Substitutions in a nanobody designed against thioredoxin

The target is thioredoxin from the Terrabacteria group: MIKHTTNLNEFNELIKEGTVLVDFFASWCGPCKMIGPVLEEIDANKETTASIVKVDVDQAREIAMQYRIQVIPTLILFKNGSAVKKESGFMNKSRLLDFIEK

The starting nanobody, numbered sequentially along its chain, is: EVQLVESGGGLVQAGGSLRLSCAASGRTSSIDEMGWFRQAPGKERTFVARIKMNSDSTYYADSVKGRFTISRDNAKNTVYLQMNSLKPEDTAIYYCAALEDLGGLSYRVYWGQGTQVTVSS

The two are predicted to dock like this:
């Protein structure tokens, strides 16, 4: 199940263990939300074991500032609380699965 | 670089009107969309309205439909928010935002410093 958060403490708990893919988005930007349906498909079909977290940068200013999010969408992959990959812009499903897995 | 400067906020009686302006300056040629958000005391920032800078496409939050109108003047790189039939619930700091199109379905977000709107009952 895809989780949403706007609170920095909750965010830190969500990313602290395991593999977590975080999608930084802006709800008012239609084109930059196109990755959302791809994430929903991946989650619905259980195509990854990674947890998926979505952060609306306009509502979660503290989180966005901490990770210096200036471009949307931005994806960050966390492993046990550490950011290990970061990429901005749209990804189709195949590329997104590669980003999560390798 | 883009800078956004809001103006037009103030104190108004319920039922009254205000017009907010947001002037964009700097490298504005790639701005794709501009819009307004608001943040009431103790609450999260919420969407109010947005407009595509190269078309007539506008979008509004349900809470303001029929009362607020967003418009643009591309010659001045300015967007306006006409706020009619104001309610105490509209009291907030109103922020202007802009999306710069970077290509590849990537956008940079810019924010203004905000302008206070206070609606007294």
């Amino acid at each position: 199940m895809i989780k949403h958060t706007t609170n920095l403490n909750e965010f830190n708990e969500l990313i602290k263990e395991g593999t977590v893919l975080v999608d930084f988005f802006a709800s008012w930007c239609g084109p930059c939300k196109m990755i959302g349906p791809v994430l929903e498909e991946i989650d619905a079909n259980k195509e990854t074991t990674a947890s998926i977290v979505k952060v609306d940068v306009d509502q979660a200013r503290e989180i966005a500032m901490q990770y210096r999010i200036q471009v949307i969408p931005t994806l960050i992959l966390f492993k046990n609380g550490s950011a290990v990959k970061k990429e901005s812009g749209f990804m189709n499903k195949s590329r997104l699965l590669d980003f999560i897995e390798k | 670089e883009v800078q956004l400067v809001e103006s037009g906020g103030g104190l108004v009686q319920a039922g009254g009107s205000l017009r907010l302006s947001c002037a964009a300056s700097g490298r504005t040629s790639s701005i794709d969309e501009m819009g307004w958000f608001r943040q009431a005391p103790g609450k999260e920032r919420t969407f109010v309205a947005r407009i595509k800078m190269n078309s007539d496409s506008t979008y509004y939050a349900d809470s303001v439909k029929g009362r607020f109108t967003i418009s643009r003047d591309n010659a001045k790189n300015t967007v306006y928010l006409q706020m009619n039939s104001l309610k105490p619930e509209d009291t907030a700091i109103y922020y202007c935002a802009a999306l710069e199109d970077l290509g590849g379905l990537s956008y940079r977000v810019y924010w203004g410093q905000g302008t206070q709107v206070t609606v007294s009952s």

All structures and binding effects here are model predictions, and experiments might show otherwise.

The first candidate carries L99→W in the binder's CDR3, where leucine rests against target W28 and C29. The change is predicted to decrease affinity greatly, and leucine stays. No reliable bound arrangement emerges, so the new contacts are unknown, but a second tryptophan may be too bulky beside target W28.

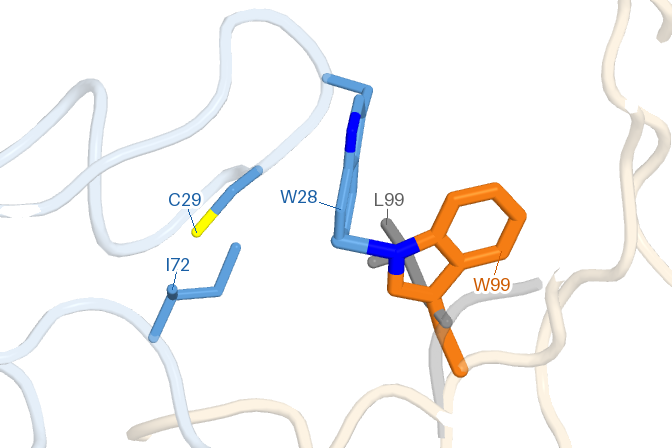
L99→W with target W28, C29 and I72, showing the old side chain in gray, the new one in orange and target residues in blue. These views use one predicted model apiece and draw its polar contacts as dashes; the discussion ignores those that don't recur across predictions.

G35→T adds a side chain in CDR1, where glycine only grazes target W28. Predicted binding deteriorates, and the substitution is dropped. The binder cannot be placed on the target with confidence. Possibly the glycine leaves room that a branched side chain takes away.

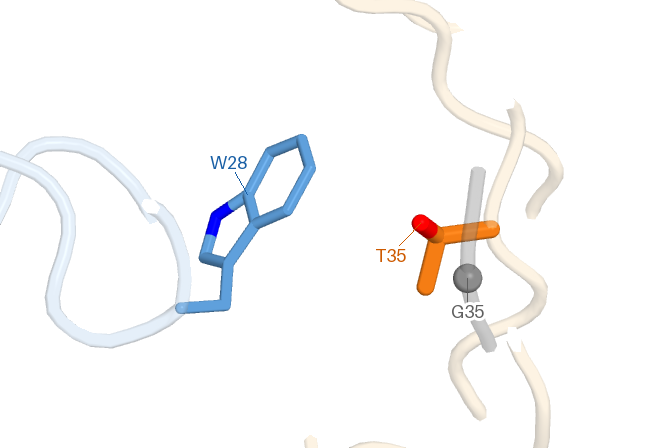
G35→T in the binder, with target W28.

G104→R puts a long, positively charged side chain at a CDR3 position that brushes target G89 and F90. The variant is expected to bind about as well as the starting design and is not kept. The arginine makes only faint contact with target F90, so its length and charge apparently find little use.

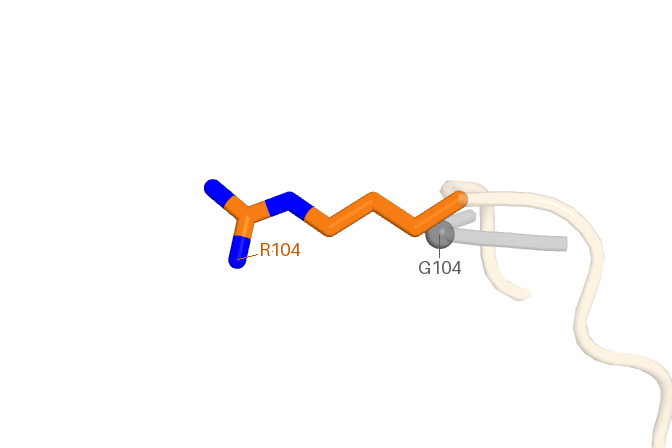
G104→R in the binder, with no target residue near enough to draw.

A98→M lengthens a CDR3 residue in marginal contact with target W28. The predicted interface is about as good as that of the best design so far, and alanine stays. Methionine engages that tryptophan no more closely. Elsewhere, binder R45 settles against target R61 without evident benefit.

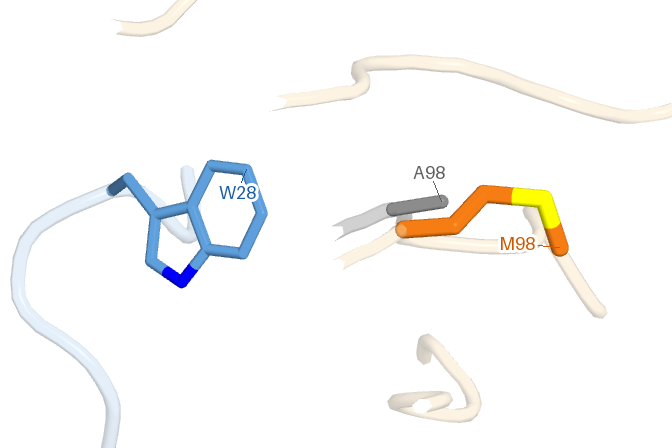
A98→M in the binder, with target W28.

G103→N changes a CDR3 residue that has no lasting contact with the target. The complex is predicted to form more readily, and this candidate becomes the best design so far. The asparagine makes no lasting contact either, but the interface shifts. Binder E33 meets target W28 and binder R45 meets target R61, while binder R50 approaches the like charge of target K33. Binder L105 leaves target M34, and binder Y107 leaves target C29 and C32. These mixed changes do not explain the gain, though replacing a flexible glycine may alter the loop's preferred shape.

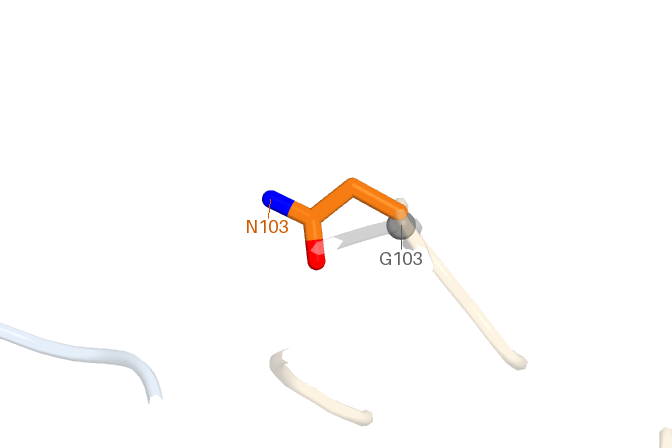
G103→N in the binder, with no target residue close enough to show.

Y107→I replaces a CDR3 tyrosine that lies against target P31 and forms a backbone hydrogen bond with target I72. The change increases predicted affinity and is carried forward along with N103. Isoleucine keeps both interactions. In the binder's framework, Q39 gains a hydrogen bond to target R61, E44 contacts target Q59, and R45 forms a salt bridge with target D58. Binder E33 and R50 leave target W28, and binder E44 loses its hydrogen bond to target T6. The more compact hydrophobic side chain may let the nanobody sit at an angle that suits its framework better.

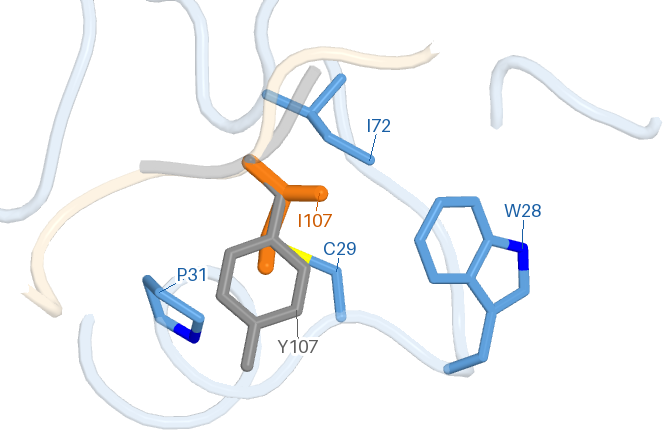
Y107→I in the binder, with target W28, C29, P31 and I72.

G104→N alters a glycine that now lightly touches target P31. Modelled binding deteriorates sharply relative to the best design so far, and glycine stays. Asparagine keeps the same light touch, but binder R45 loses its salt bridge to target D58 and binder R108 leaves target Q70. Arginine is tolerated here in the starting design, so size alone is an unlikely cause. The revised loop may be less forgiving, or asparagine may favor a different bend.

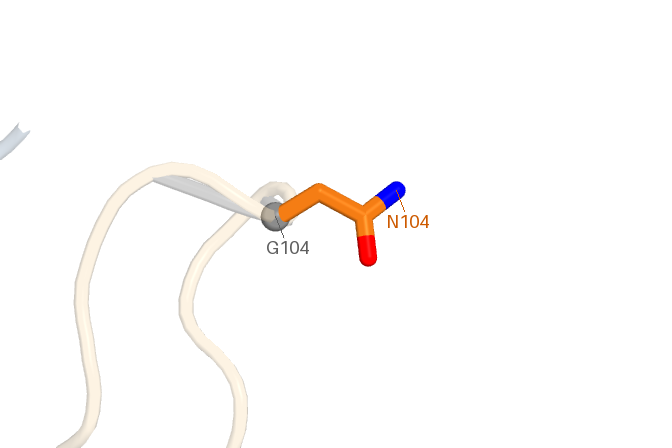
G104→N in the binder, with no target residue near enough to draw.

S106→H introduces a ring in CDR3 where serine skims target P31, V71, I72, P73 and G89. The variant is predicted to bind far worse and is discarded. It yields no dependable bound structure. Light contact with all these neighbors suggests that the serine occupies a tight recess, which histidine would overfill.

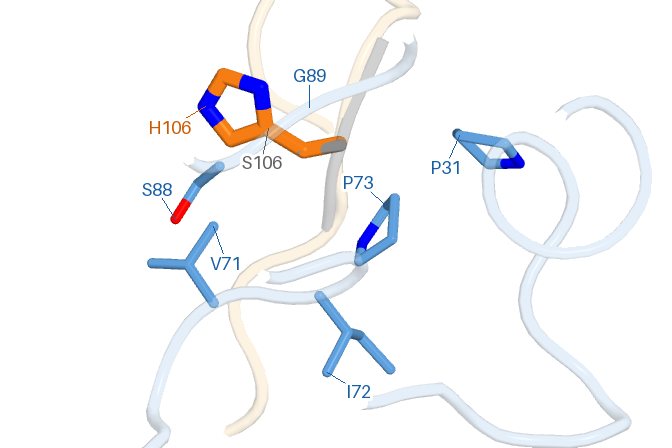
S106→H in the binder, with target P31, V71, I72, P73, S88 and G89.

Y110→H changes a CDR3 tyrosine that just reaches target Q70. The predicted interface is worse than that of the best design so far, so tyrosine remains. Histidine has no consistent target contact. Binder E33 and R50 regain target W28 and binder F37 meets target D58, but binder Q39 loses its hydrogen bond, R45 its salt bridge and R108 its contact with target Q70. The tyrosine may help to position the loop more than it grips the target.

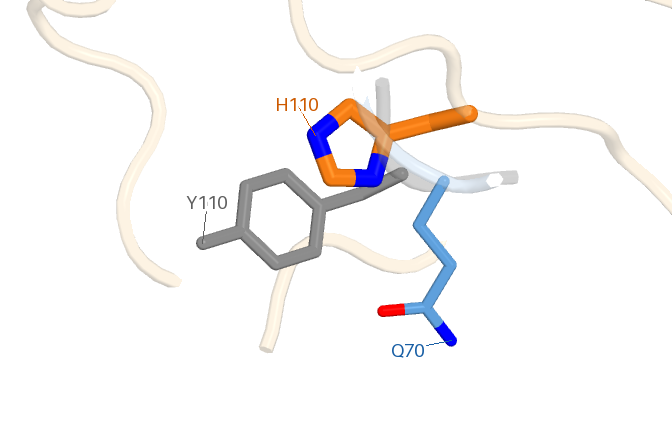
Y110→H in the binder, with target Q70.

S106→R puts arginine in place of the serine that sits lightly among target P31, V71, I72, P73 and G89. The complex is expected to form much less readily, and the substitution is dropped. Arginine presses against target V71, S88 and G89, while binder R45 loses its salt bridge and binder R108 leaves target Q70. The long side chain probably makes its contacts by displacing the rest of the binder.

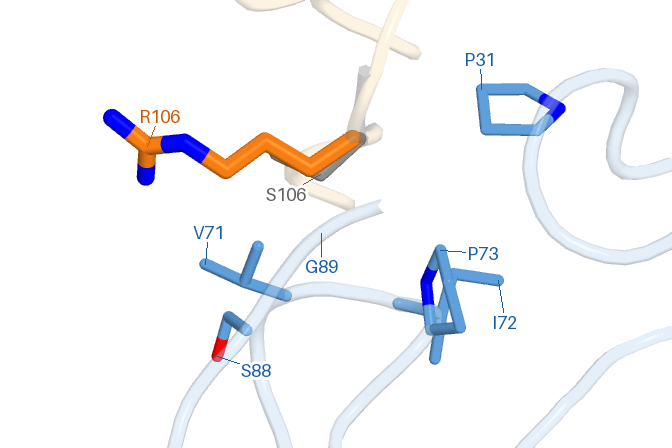
S106→R in the binder, with target P31, V71, I72, P73, S88 and G89.

V109→I adds one carbon to a CDR3 valine that rests on target W28 and shares a backbone hydrogen bond with target Q70. The change greatly decreases predicted affinity, and valine stays. Isoleucine preserves both interactions and also reaches target I72, but binder Q39 loses its bond to target R61 and binder R108 leaves target Q70. Even this little extra bulk may disturb how the two proteins fit.

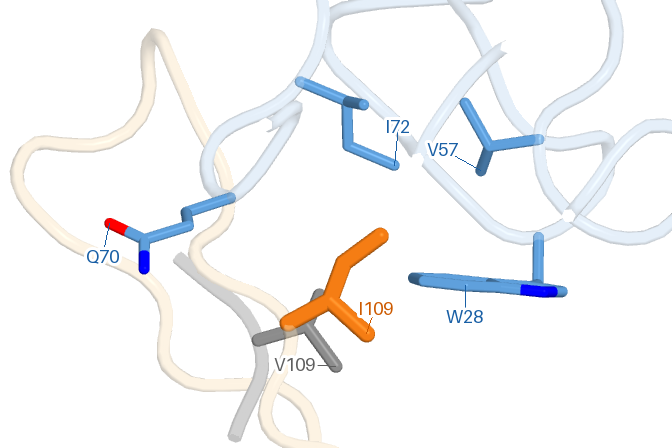
V109→I in the binder, with target W28, V57, Q70 and I72.

S106→N swaps the serine grazing target P31, V71, I72, P73 and G89 for a somewhat larger polar residue. Computed binding deteriorates severely, and the candidate is set aside. Its placement on the target is uncertain. As with histidine and arginine, a shortage of room is the simplest reading.

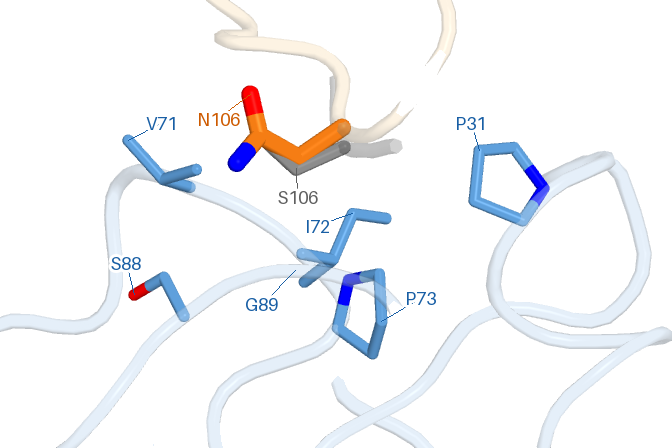
S106→N in the binder, with target P31, V71, I72, P73, S88 and G89.

V109→S puts a small polar residue where valine contacts target W28 and bonds to the backbone of target Q70. The variant is predicted to bind far worse and is not kept. Serine loses both interactions and only brushes target Q70. Binder R108 leaves target Q70 and V71, binder R45 trades its salt bridge for a backbone hydrogen bond to target Q59, and binder R50 moves against target W28 and near the like charge of target K33. Together with the isoleucine result, this suggests a site that needs a hydrophobic group of valine's size.

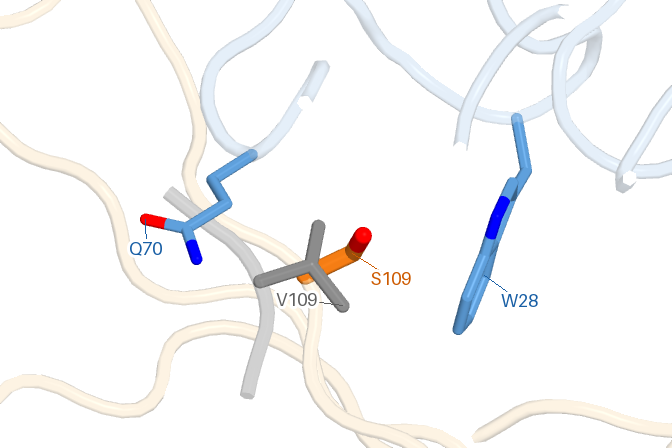
V109→S in the binder, with target W28 and Q70.

L105→I moves the branch point of a CDR3 residue that lies against target F90 and shares a backbone hydrogen bond with it. The modelled interface is roughly equal to that of the best design so far, and leucine stays. Isoleucine retains both interactions and adds contact with target G89. Either hydrophobic shape seems to serve.

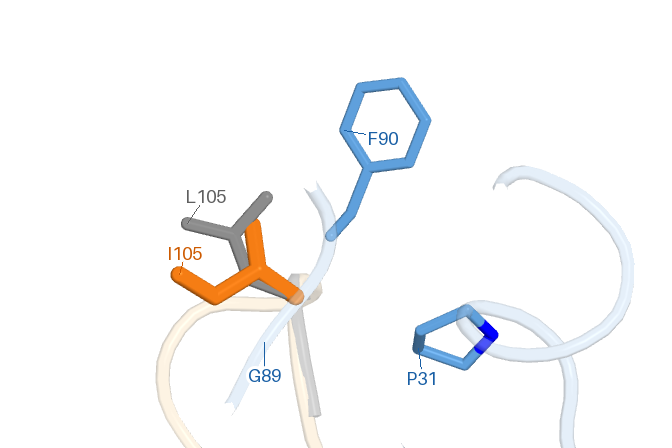
L105→I in the binder, with target P31, G89 and F90.

S106→V brings a branched hydrophobic side chain to the spot where serine skims target P31, V71, I72, P73 and G89. The complex is predicted to form far less readily, and valine is rejected. No trustworthy bound arrangement is found. Although the surroundings are largely nonpolar, valine is probably too wide for them.

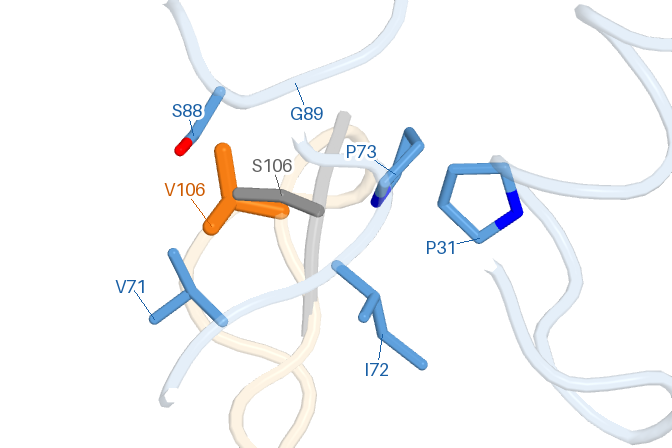
S106→V in the binder, with target P31, V71, I72, P73, S88 and G89.

L99→Y replaces the leucine resting on target W28. The change decreases predicted affinity, so leucine remains. Tyrosine still contacts that tryptophan, while binder F37 gains target D58 and binder V109 gains target I72. However, binder Q39 loses its hydrogen bond, R45 its salt bridge and R108 its contact with target Q70. Aromatic bulk here may shift the binder, which would fit the greater loss with tryptophan.

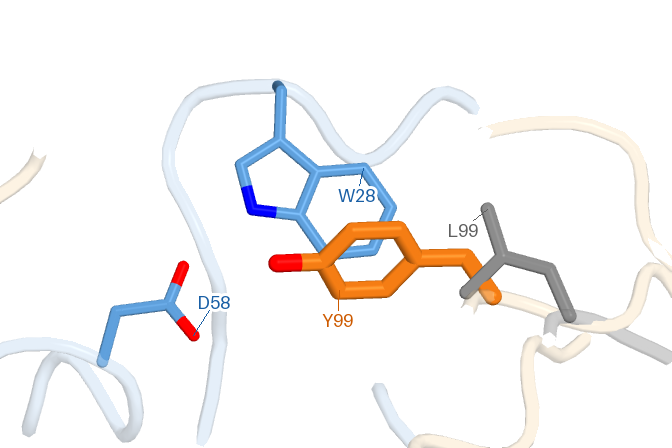
L99→Y in the binder, with target W28 and D58.

M53→S shortens a CDR2 residue with no persistent target contact. Predicted binding remains comparable, and the substitution is not adopted. Serine does not engage the target either, which probably explains why so little changes.

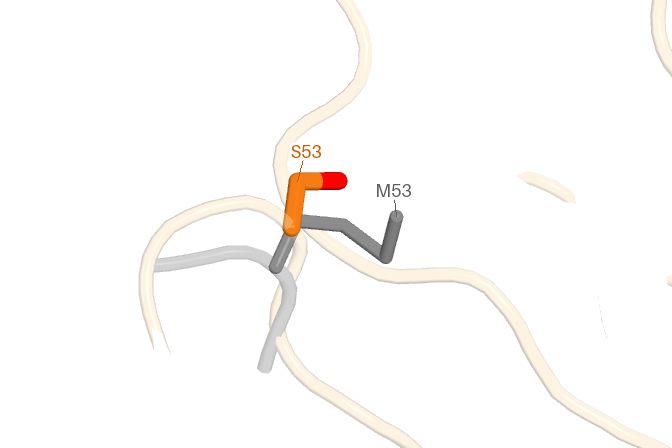
M53→S in the binder, with no target residue close enough to show.

S106→A removes the hydroxyl from the serine in light contact with target P31, V71, I72, P73 and G89. The variant is predicted to bind better and becomes the best design so far. Alanine touches the same residues just as lightly, so contacts alone do not explain the gain. A methyl group plausibly fits the recess without the cost of taking a hydroxyl out of water.

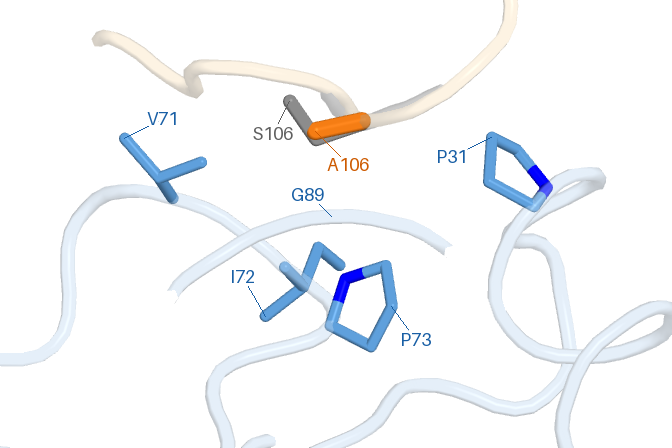
S106→A in the binder, with target P31, V71, I72, P73 and G89.

I107→V trims one carbon from the isoleucine, which now lies against target W28, C29 and P31 and bonds to the backbone of target I72. The predicted interface is worse than that of the best design so far, and isoleucine stays. Valine keeps the backbone bond and contacts target C29 and I72, but no longer rests on target W28 or P31. Binder Q39 loses its hydrogen bond, R45 its salt bridge and L105 its packing against target F90, while binder E33, F37 and E44 pick up target W28, D58 and T6, respectively. Valine appears too short to fill the space.

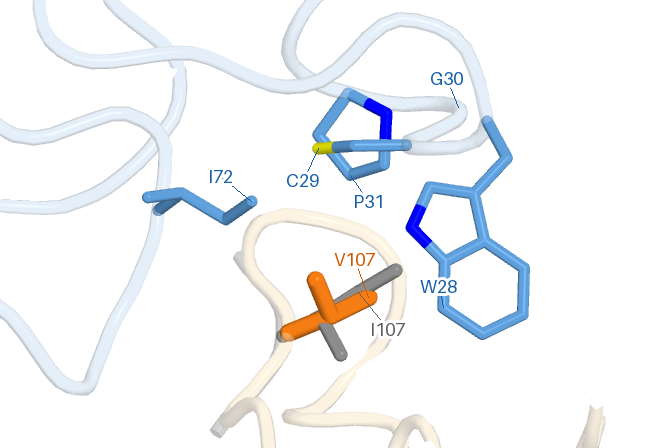
I107→V in the binder, with target W28, C29, G30, P31 and I72.

The best design overall combines G103→N, S106→A and Y107→I. It is predicted to bind far better than the starting design, with moderate confidence in the modelled interface. Its sequence is: EVQLVESGGGLVQAGGSLRLSCAASGRTSSIDEMGWFRQAPGKERTFVARIKMNSDSTYYADSVKGRFTISRDNAKNTVYLQMNSLKPEDTAIYYCAALEDLNGLAIRVYWGQGTQVTVSS

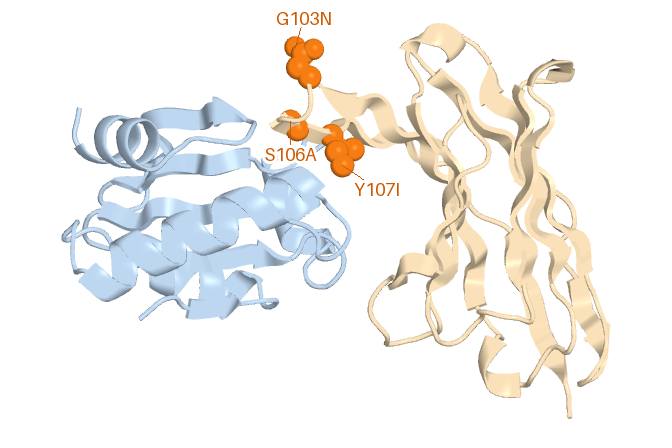
The whole final complex, with the target in pale blue, the binder in pale orange and the side chains that differ from the start as orange spheres.

Against this thioredoxin, the predictions favor a CDR3 that bonds to the target's backbone and carries closely fitted aliphatic side chains. Binder L105, I107 and V109 form backbone hydrogen bonds with target F90, I72 and Q70, respectively. Binder F37, L99, I107 and V109 gather around target W28, while binder L102 and R108 cover target V71, with R108 also on target Q70. Polar framework residues complete the interface: binder Q39 with target R61, E44 with target Q59, and R45 with target D58.

The favored binder residues are leucine at 99, asparagine over glycine at 103, leucine or isoleucine at 105, alanine at 106, isoleucine at 107 and valine at 109. The predictions disfavor anything larger than serine at 106, large aromatics at 99, a larger or polar residue at 109, threonine at 35, asparagine at 104 and histidine at 110. They also warn against gaining a local contact at the expense of the framework's bonds to target D58 and R61, since losing one or both often accompanies weaker predicted binding.